The target is a YgiT-type zinc finger protein from Cytophagales: MSTCSSGKRSYNNDAIAVEALIEAHVQFDYGKRSGPVAVYQCDECGQFHLTSRGSMNPKLEQYLRDGTMEKLRNASRWSAKWK

The starting binder is a nanobody: QVQLVESGGGPVEAGGSLRLSCAASGRTGSILSLAWFRQAPGKEREFLSVLSWLINAISIADSVKGRFTMSRDPAKITVYLQMNGLKPEDTAVYYCAARTKFTGIASEGPEAYNDWGQGTQVTVSS

Predicted structure:
Amino acid sequence: MSTCSSGKRSYNNDAIAVEALIEAHVQFDYGKRSGPVAVYQCDECGQFHLTSRGSMNPKLEQYLRDGTMEKLRNASRWSAKWK
Amino acid sequence: QVQLVESGGGPVEAGGSLRLSCAASGRTGSILSLAWFRQAPGKEREFLSVLSWLINAISIADSVKGRFTMSRDPAKITVYLQMNGLKPEDTAVYYCAARTKFTGIASEGPEAYNDWGQGTQVTVSS
Repeated sequence: MSTCSSGKRSYNNDAIAVEALIEAHVQFDYGKRSGPVAVYQCDECGQFHLTSRGSMNPKLEQYLRDGTMEKLRNASRWSAKWK
Repeated sequence: QVQLVESGGGPVEAGGSLRLSCAASGRTGSILSLAWFRQAPGKEREFLSVLSWLINAISIADSVKGRFTMSRDPAKITVYLQMNGLKPEDTAVYYCAARTKFTGIASEGPEAYNDWGQGTQVTVSS
């Protein structure tokens, strides 16, 4: 795995990066603030990064629209409560 | 806490196939993902695949894509690793791992996982 000059966290494939994108939104509700919205493959390192620019990732958009993100956030708070 | 038990390992000839199973028990309702890793003698643990309930998707490492596939039992918390076209280089202890917490650590890293099975040995003869 080569080091990317961008300094961004790198993910080996698209699915792993999308998972990280969804988890970021589960852990923090960005609301109207700038947050990660998409995944791209870096031309320099060949690995995947998160970005706050461009069109929102379809799975993230779906989860925000259909209530799945709210369910995941609720599940996260429940798990933390029982620790 | 989740308990994980791997099975299905053993000796196999090069070119052969094996199917590994990982059965989860305990607090299985908290599982976010189940993953397969392997560790050959003198090497670090290598990510092979993960089933993520967070995104309802399976990811396979490029090094084994086309030869290994991951699947799950819809009726219980059990995942499988189907290994085809086995090579001597696949000889390793194969581990099942569970992630039960939102940690921000990528699923391809072993540090993302907080419960591990005992491992099952796969030995591929030439």

The site centres on the target helix running from Asp14 to Gln27, where hydrophobic Ile16 and Ile22 lie beside acidic Glu19 and Glu23, and takes in the preceding loop and parts of the C-terminal region. At the start, the nanobody's CDR2 lays Leu54 and Ile55 against this helix, while Arg99 in CDR3 pairs with both glutamates. Numbering is sequential along each chain, not an antibody scheme. All structures and binding effects here are predicted by a model, and none is an experimental finding.

The first step, S30R+I31T in CDR1, ranks higher than the start and becomes the working design. Neither original residue has a steady contact, whereas Arg30 grazes target Ala75, Ser76 and Trp78, and Thr31 grazes target Trp78, Ala80 and Trp82. Binder Trp53 also gains packing against target Trp82, so the pair may help settle the target's tail.

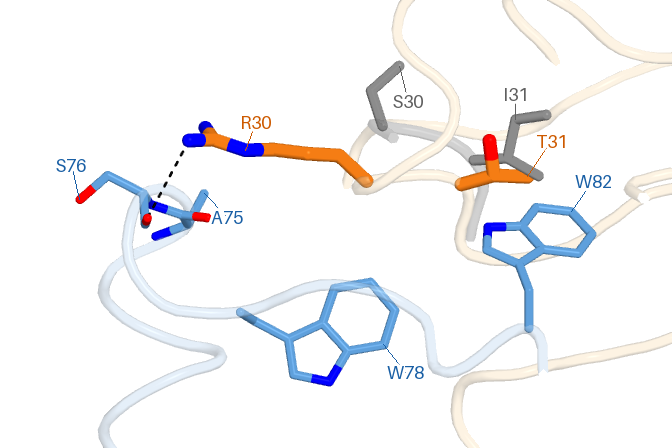
S30R+I31T, with old side chains in gray, new ones in orange, and target Ala75, Ser76, Trp78 and Trp82 in blue. Dashes in these pictures mark polar contacts in a single prediction; the text follows the consensus of the predictions, so the two can differ.

L32G ranks far lower than the working design. Binder Leu32 rests against target Trp78, and with glycine the complex cannot be modelled confidently. Losing that hydrophobic contact and loosening the loop could both contribute.

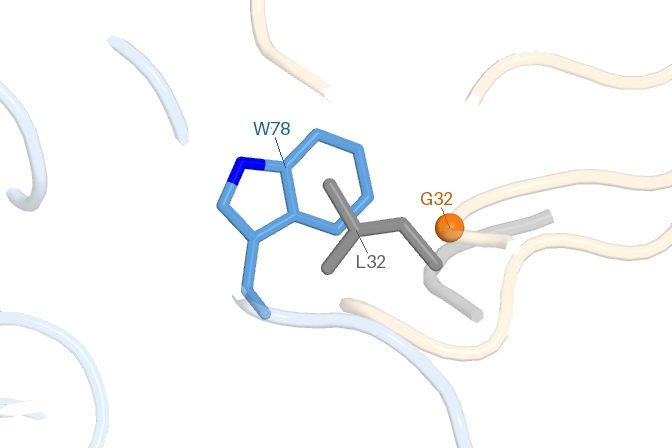
L32G beside target Trp78.

With G109R in CDR3 the design ranks higher, and the substitution is kept. Neither residue contacts the target steadily, so the effect appears indirect. Elsewhere, binder Ala24 and Thr31 now pack against target Trp82, and binder Ser33 hydrogen-bonds to target Glu19, though how the arginine would cause this is unclear.

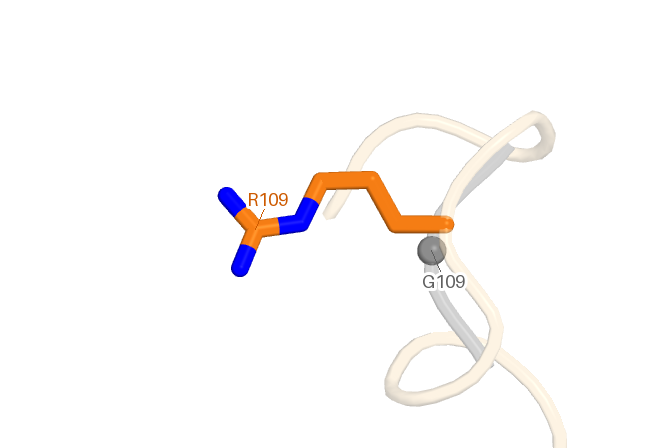
G109R, with no target residue close enough to draw.

L32Y ranks far lower. The leucine's packing against target Trp78 gives way to a glancing contact with target Ser76, and binder Ala24 and Thr28 lose hold of target Trp82. Taken with the glycine result, this suggests a space suited to a medium-sized aliphatic side chain.

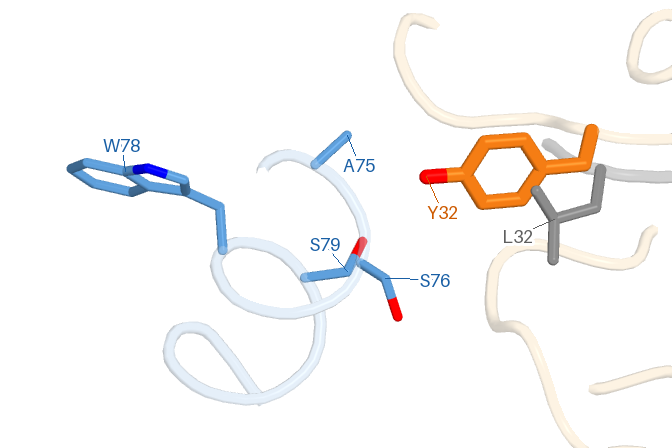
L32Y with target Ala75, Ser76, Trp78 and Ser79.

S52H, in CDR2, also ranks far lower. The serine donates a hydrogen bond to target Glu19, and the histidine variant has no reliable placement. An imidazole probably cannot fit where the small hydroxyl meets the carboxylate.

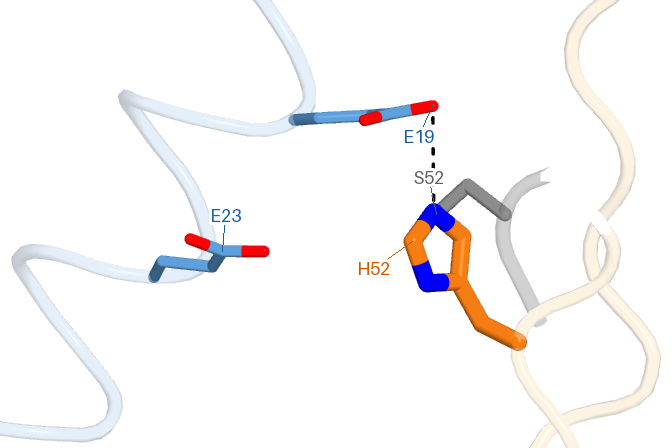
S52H with target Glu19 and Glu23.

The pair T31I+I55V ranks far lower. Restoring isoleucine at 31 removes that position's contact with target Trp82, and binder Ala24 and Thr28 lose theirs too. The shorter Val55 keeps target Glu19, Ile22 and Lys59 but no longer reaches Ala15 or Val18. Either loss could be responsible.

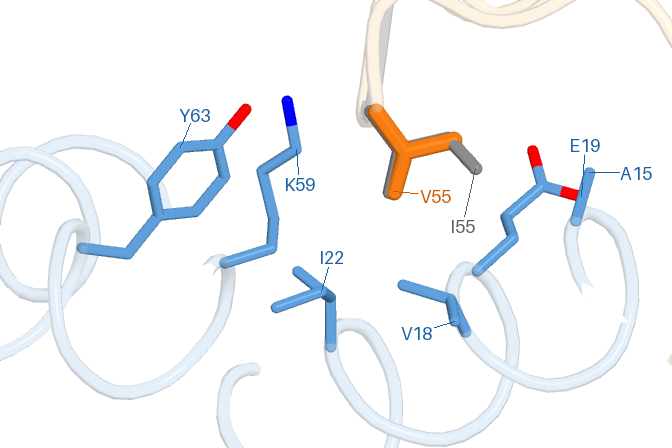
I55V with target Ala15, Val18, Glu19, Ile22, Lys59 and Tyr63.

V50I+A57R ranks higher and is carried forward. Ile50, one carbon larger, packs against target Ile16, which valine only brushed. Arg57 replaces an alanine with no steady contact, forming a salt bridge to target Asp14 and lying against Ala15. Binder Arg72 also gains a hydrogen bond to the backbone of target Trp82, although binder Ile55 lets go of target Ile22 and Lys59. Both substitutions make chemical sense, but their shares cannot be separated.

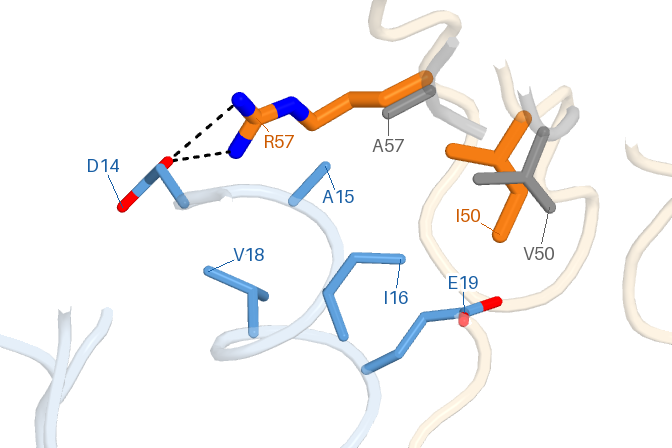
V50I+A57R with target Asp14, Ala15, Ile16, Val18 and Glu19.

E108V ranks far lower than this new working design. Binder Glu108 lies against target Tyr11, Asn12 and Ile16 and hydrogen-bonds to the Asn12 backbone. Valine's side chain is shorter and cannot make that bond, and no convincing complex emerges.

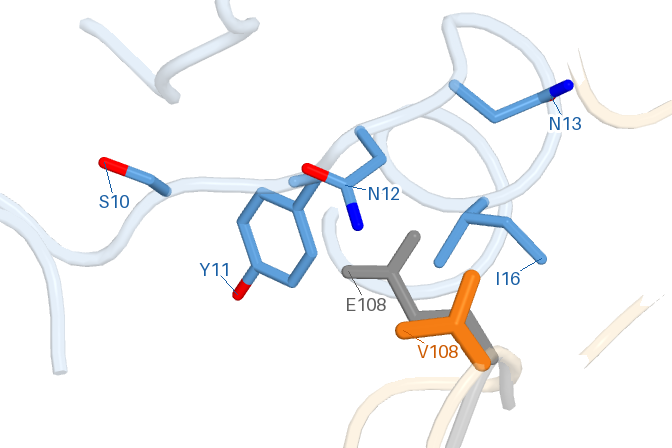
E108V laid onto the earlier design's pose, with target Ser10 to Asn13 and Ile16.

Combining S33T+S107P gives a design that ranks far lower. Both binder serines hydrogen-bond to target Glu19. Thr33 preserves its bond, but Pro107 offers only packing against target Ile16 and Glu19. Depriving the carboxylate of a donor is a likely cost, though proline's rigidity or threonine's extra methyl could also matter.

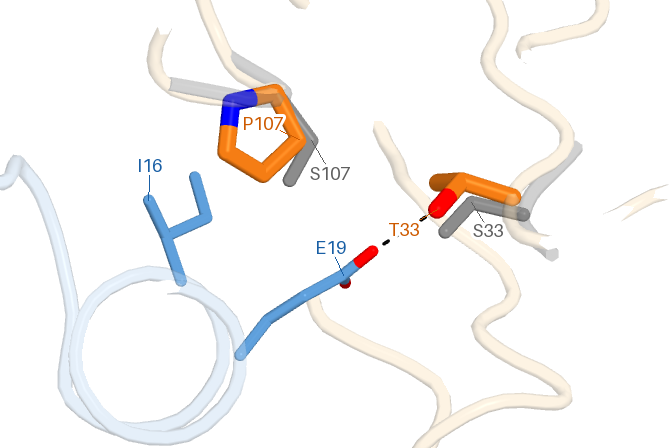
S33T+S107P with target Ile16 and Glu19.

G104R+E108L ranks far lower as well. The backbone of binder Gly104 hydrogen-bonds to target Arg9 and Glu23, a close approach that may leave no room for arginine. Leucine, meanwhile, cannot reproduce the glutamate's bond to target Asn12. The variant's position on the target is too uncertain to interpret.

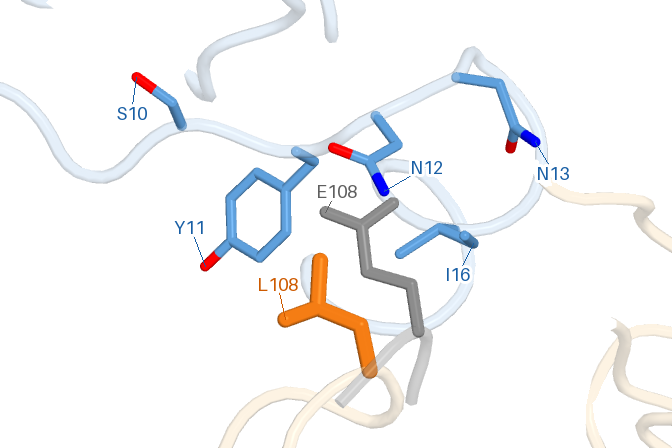
E108L with target Ser10 to Asn13 and Ile16.

I50Y ranks lower. Tyrosine keeps the packing against target Ile16 and even adds hydrogen bonds to target Glu19 and the Ala15 backbone. However, binder Ala24 and Thr28 come away from target Trp82, so accommodating the ring may cost more at the tail than it earns locally.

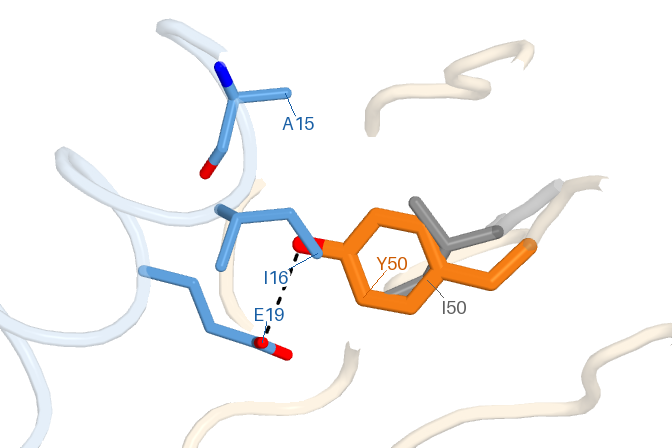
I50Y with target Ala15, Ile16 and Glu19.

With R57T+E108V, the design ranks lower. Thr57 gives up the salt bridge to target Asp14, while Val108 touches target Asn12 and Ile16 but loses Tyr11 and the hydrogen bond. The drop is smaller than for E108V alone, which the contacts do not explain.

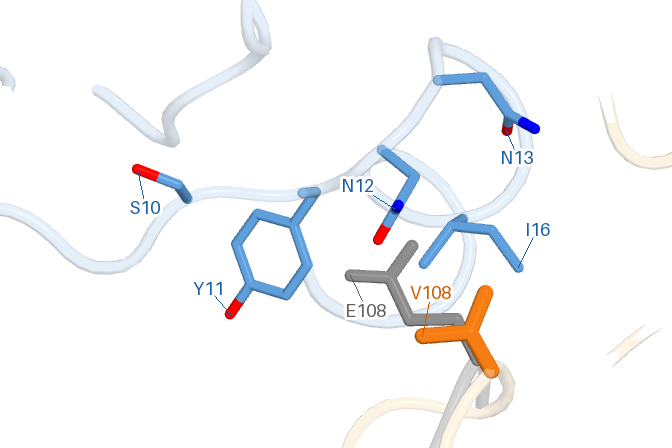
E108V with target Ser10 to Asn13 and Ile16.

S52G+I55S ranks far lower. It removes the hydroxyl that bonds to target Glu19 along with the hydrophobic side chain covering target Ala15 and Val18, leaving no dependable model of the complex. Neither replacement of binder Ser52 has helped, although here the change at 55 clouds the cause.

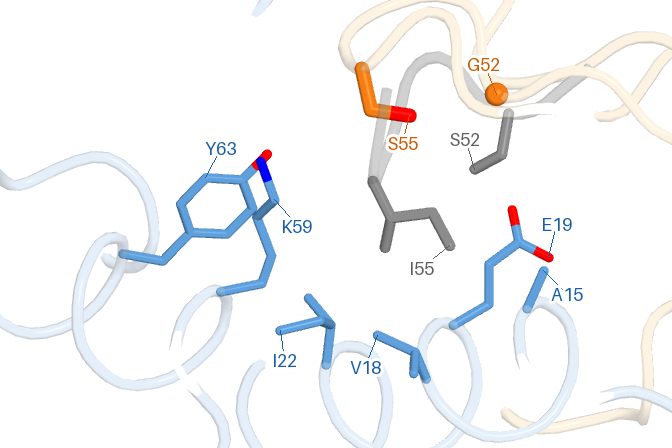
S52G+I55S laid onto the earlier design's pose, with target Ala15, Val18, Glu19 and Ile22.

L54Y, too, ranks far lower. Binder Leu54 nestles among target Glu19, Ile22 and Leu72, with its backbone bonded to target Tyr63. The tyrosine variant cannot be placed with confidence, plausibly because its long, polar-tipped ring overfills this largely hydrophobic space.

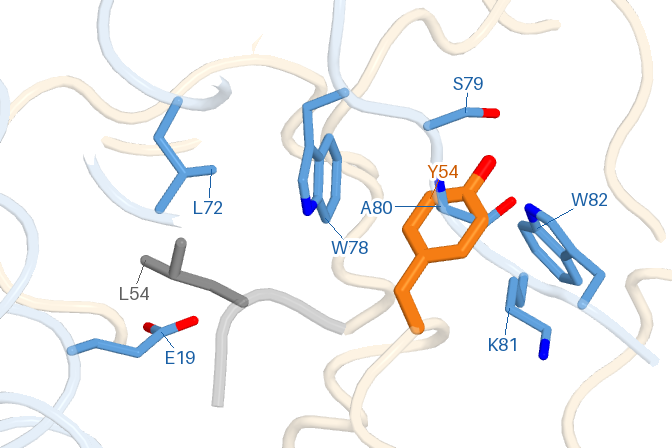
L54Y laid onto the earlier design's pose, with target Glu19, Leu72 and Trp78 to Trp82.

T31I+I50V, which restores two starting residues, ranks lower. Val50 only skims target Ile16, and Ile31 again misses target Trp82, as do binder Ala24 and Thr28. This fits the earlier gains without isolating either position.

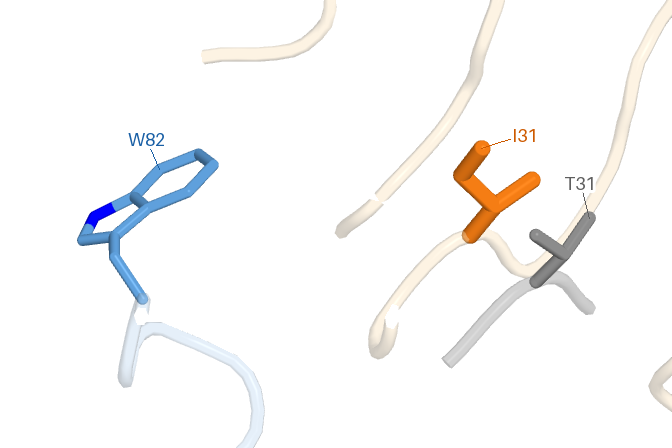
T31I beside target Trp82.

R57I+A106T ranks far lower. Ile57 still meets target Ala15 but cannot pair with Asp14, and Thr106 packs against target Tyr11 as alanine did. Binder Thr31, Ser33 and Phe47 lose their respective contacts with target Trp82, Glu19 and Ile16. The missing charge may be compounded by extra bulk at 106 shifting the interface.

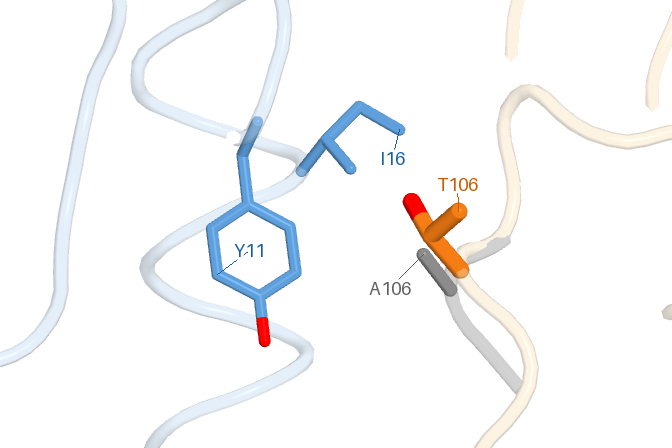
A106T with target Tyr11 and Ile16.

Back in CDR1, R30Y+T31V ranks lower. In the working design Arg30 hydrogen-bonds to the backbone of target Ala75, whereas Tyr30 merely brushes target Trp78. Val31 loses target Trp82, and binder Gly29 loses its backbone bond to target Ala80. Valine is nearly threonine's shape, which hints that the hydroxyl matters, but position 30 changes at the same time.

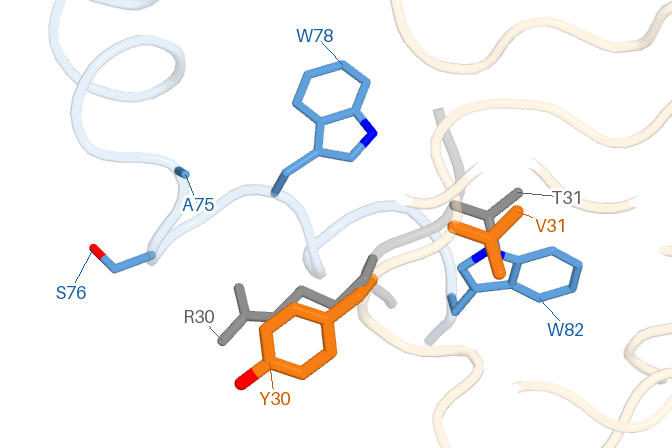
R30Y+T31V with target Ala75, Ser76, Trp78 and Trp82.

The L34M+L54F variant ranks lower. Met34 loses the leucine's contact with target Trp82, and Phe54 keeps target Glu19, Ile22 and Tyr63 but not Leu72. Both replacements remain hydrophobic, so shape is the likelier problem.

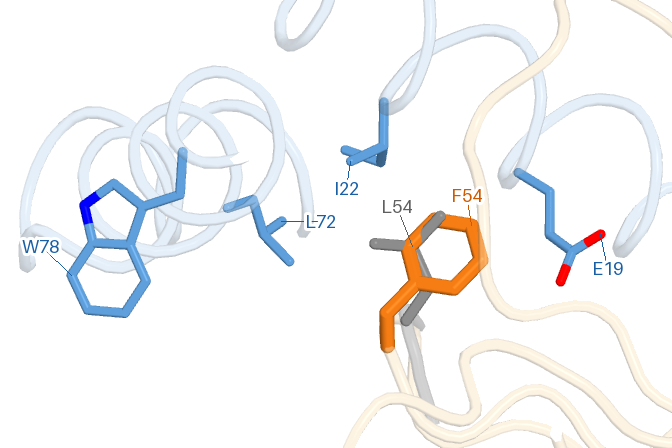
L54F with target Glu19, Ile22, Leu72 and Trp78.

S33Q+G104H ranks far lower. It enlarges two small binder residues, the serine bonded to target Glu19 and the glycine bonded to target Arg9 and Glu23. No trustworthy arrangement results, and crowding against the helix is a reasonable guess.

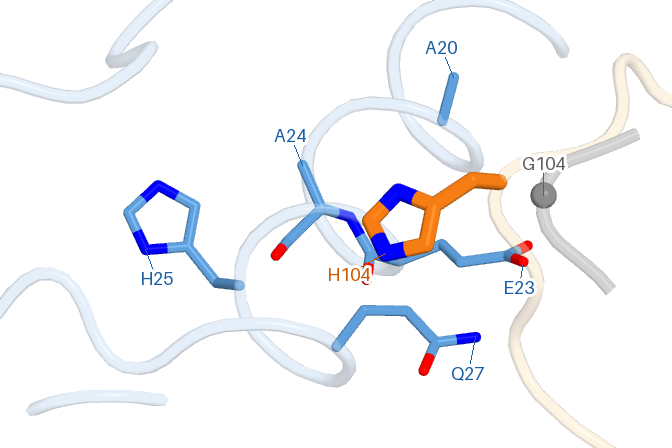
G104H laid onto the earlier design's pose, with target Ala20, Glu23, Ala24, His25 and Gln27.

The best design overall carries S30R+I31T+V50I+A57R+G109R, ranks far higher than the start, and has a confidently predicted interface: QVQLVESGGGPVEAGGSLRLSCAASGRTGRTLSLAWFRQAPGKEREFLSILSWLINRISIADSVKGRFTMSRDPAKITVYLQMNGLKPEDTAVYYCAARTKFTGIASERPEAYNDWGQGTQVTVSS

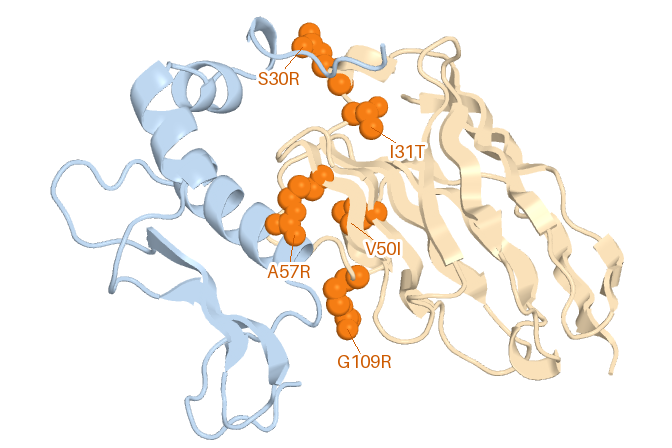
The final complex, with the target pale blue, the binder pale orange, and side chains that differ from the start as orange spheres.

The predictions favor a binder that meets the target's acidic helix with compact hydrogen-bond donors and positive charge. Binder Ser33, Ser52 and Ser107 surround target Glu19, binder Arg99 pairs with target Glu19 and Glu23, and binder Arg57 reaches target Asp14. Around these, aliphatic side chains of the appropriate size are preferred: Ile50 against target Ile16, Leu54 against target Ile22 and Leu72, and Ile55 over target Ala15 and Val18. In CDR3, small Gly104 and Ala106 and the hydrogen-bonding Glu108 suit the target loop from Arg9 to Asn12.

The predictions also favor holding the target's tail. Binder Leu32 rests on target Trp78, binder Arg30 bonds to the backbone of target Ala75, and binder Ala24, Thr28, Thr31, Leu34, Trp53, Arg72 and Ile77 gather around target Trp82. Binder Arg109 is favored without any steady contact of its own. The changes to avoid, several seen only in pairs, are aromatic rings at binder positions 32, 50 and 54, added bulk at 52 and 104, trimming at 32 or 55, and loss of the polar groups at 31, 57, 107 and 108. Extra contacts on the helix are not predicted to pay when the hold on target Trp82 slips in exchange.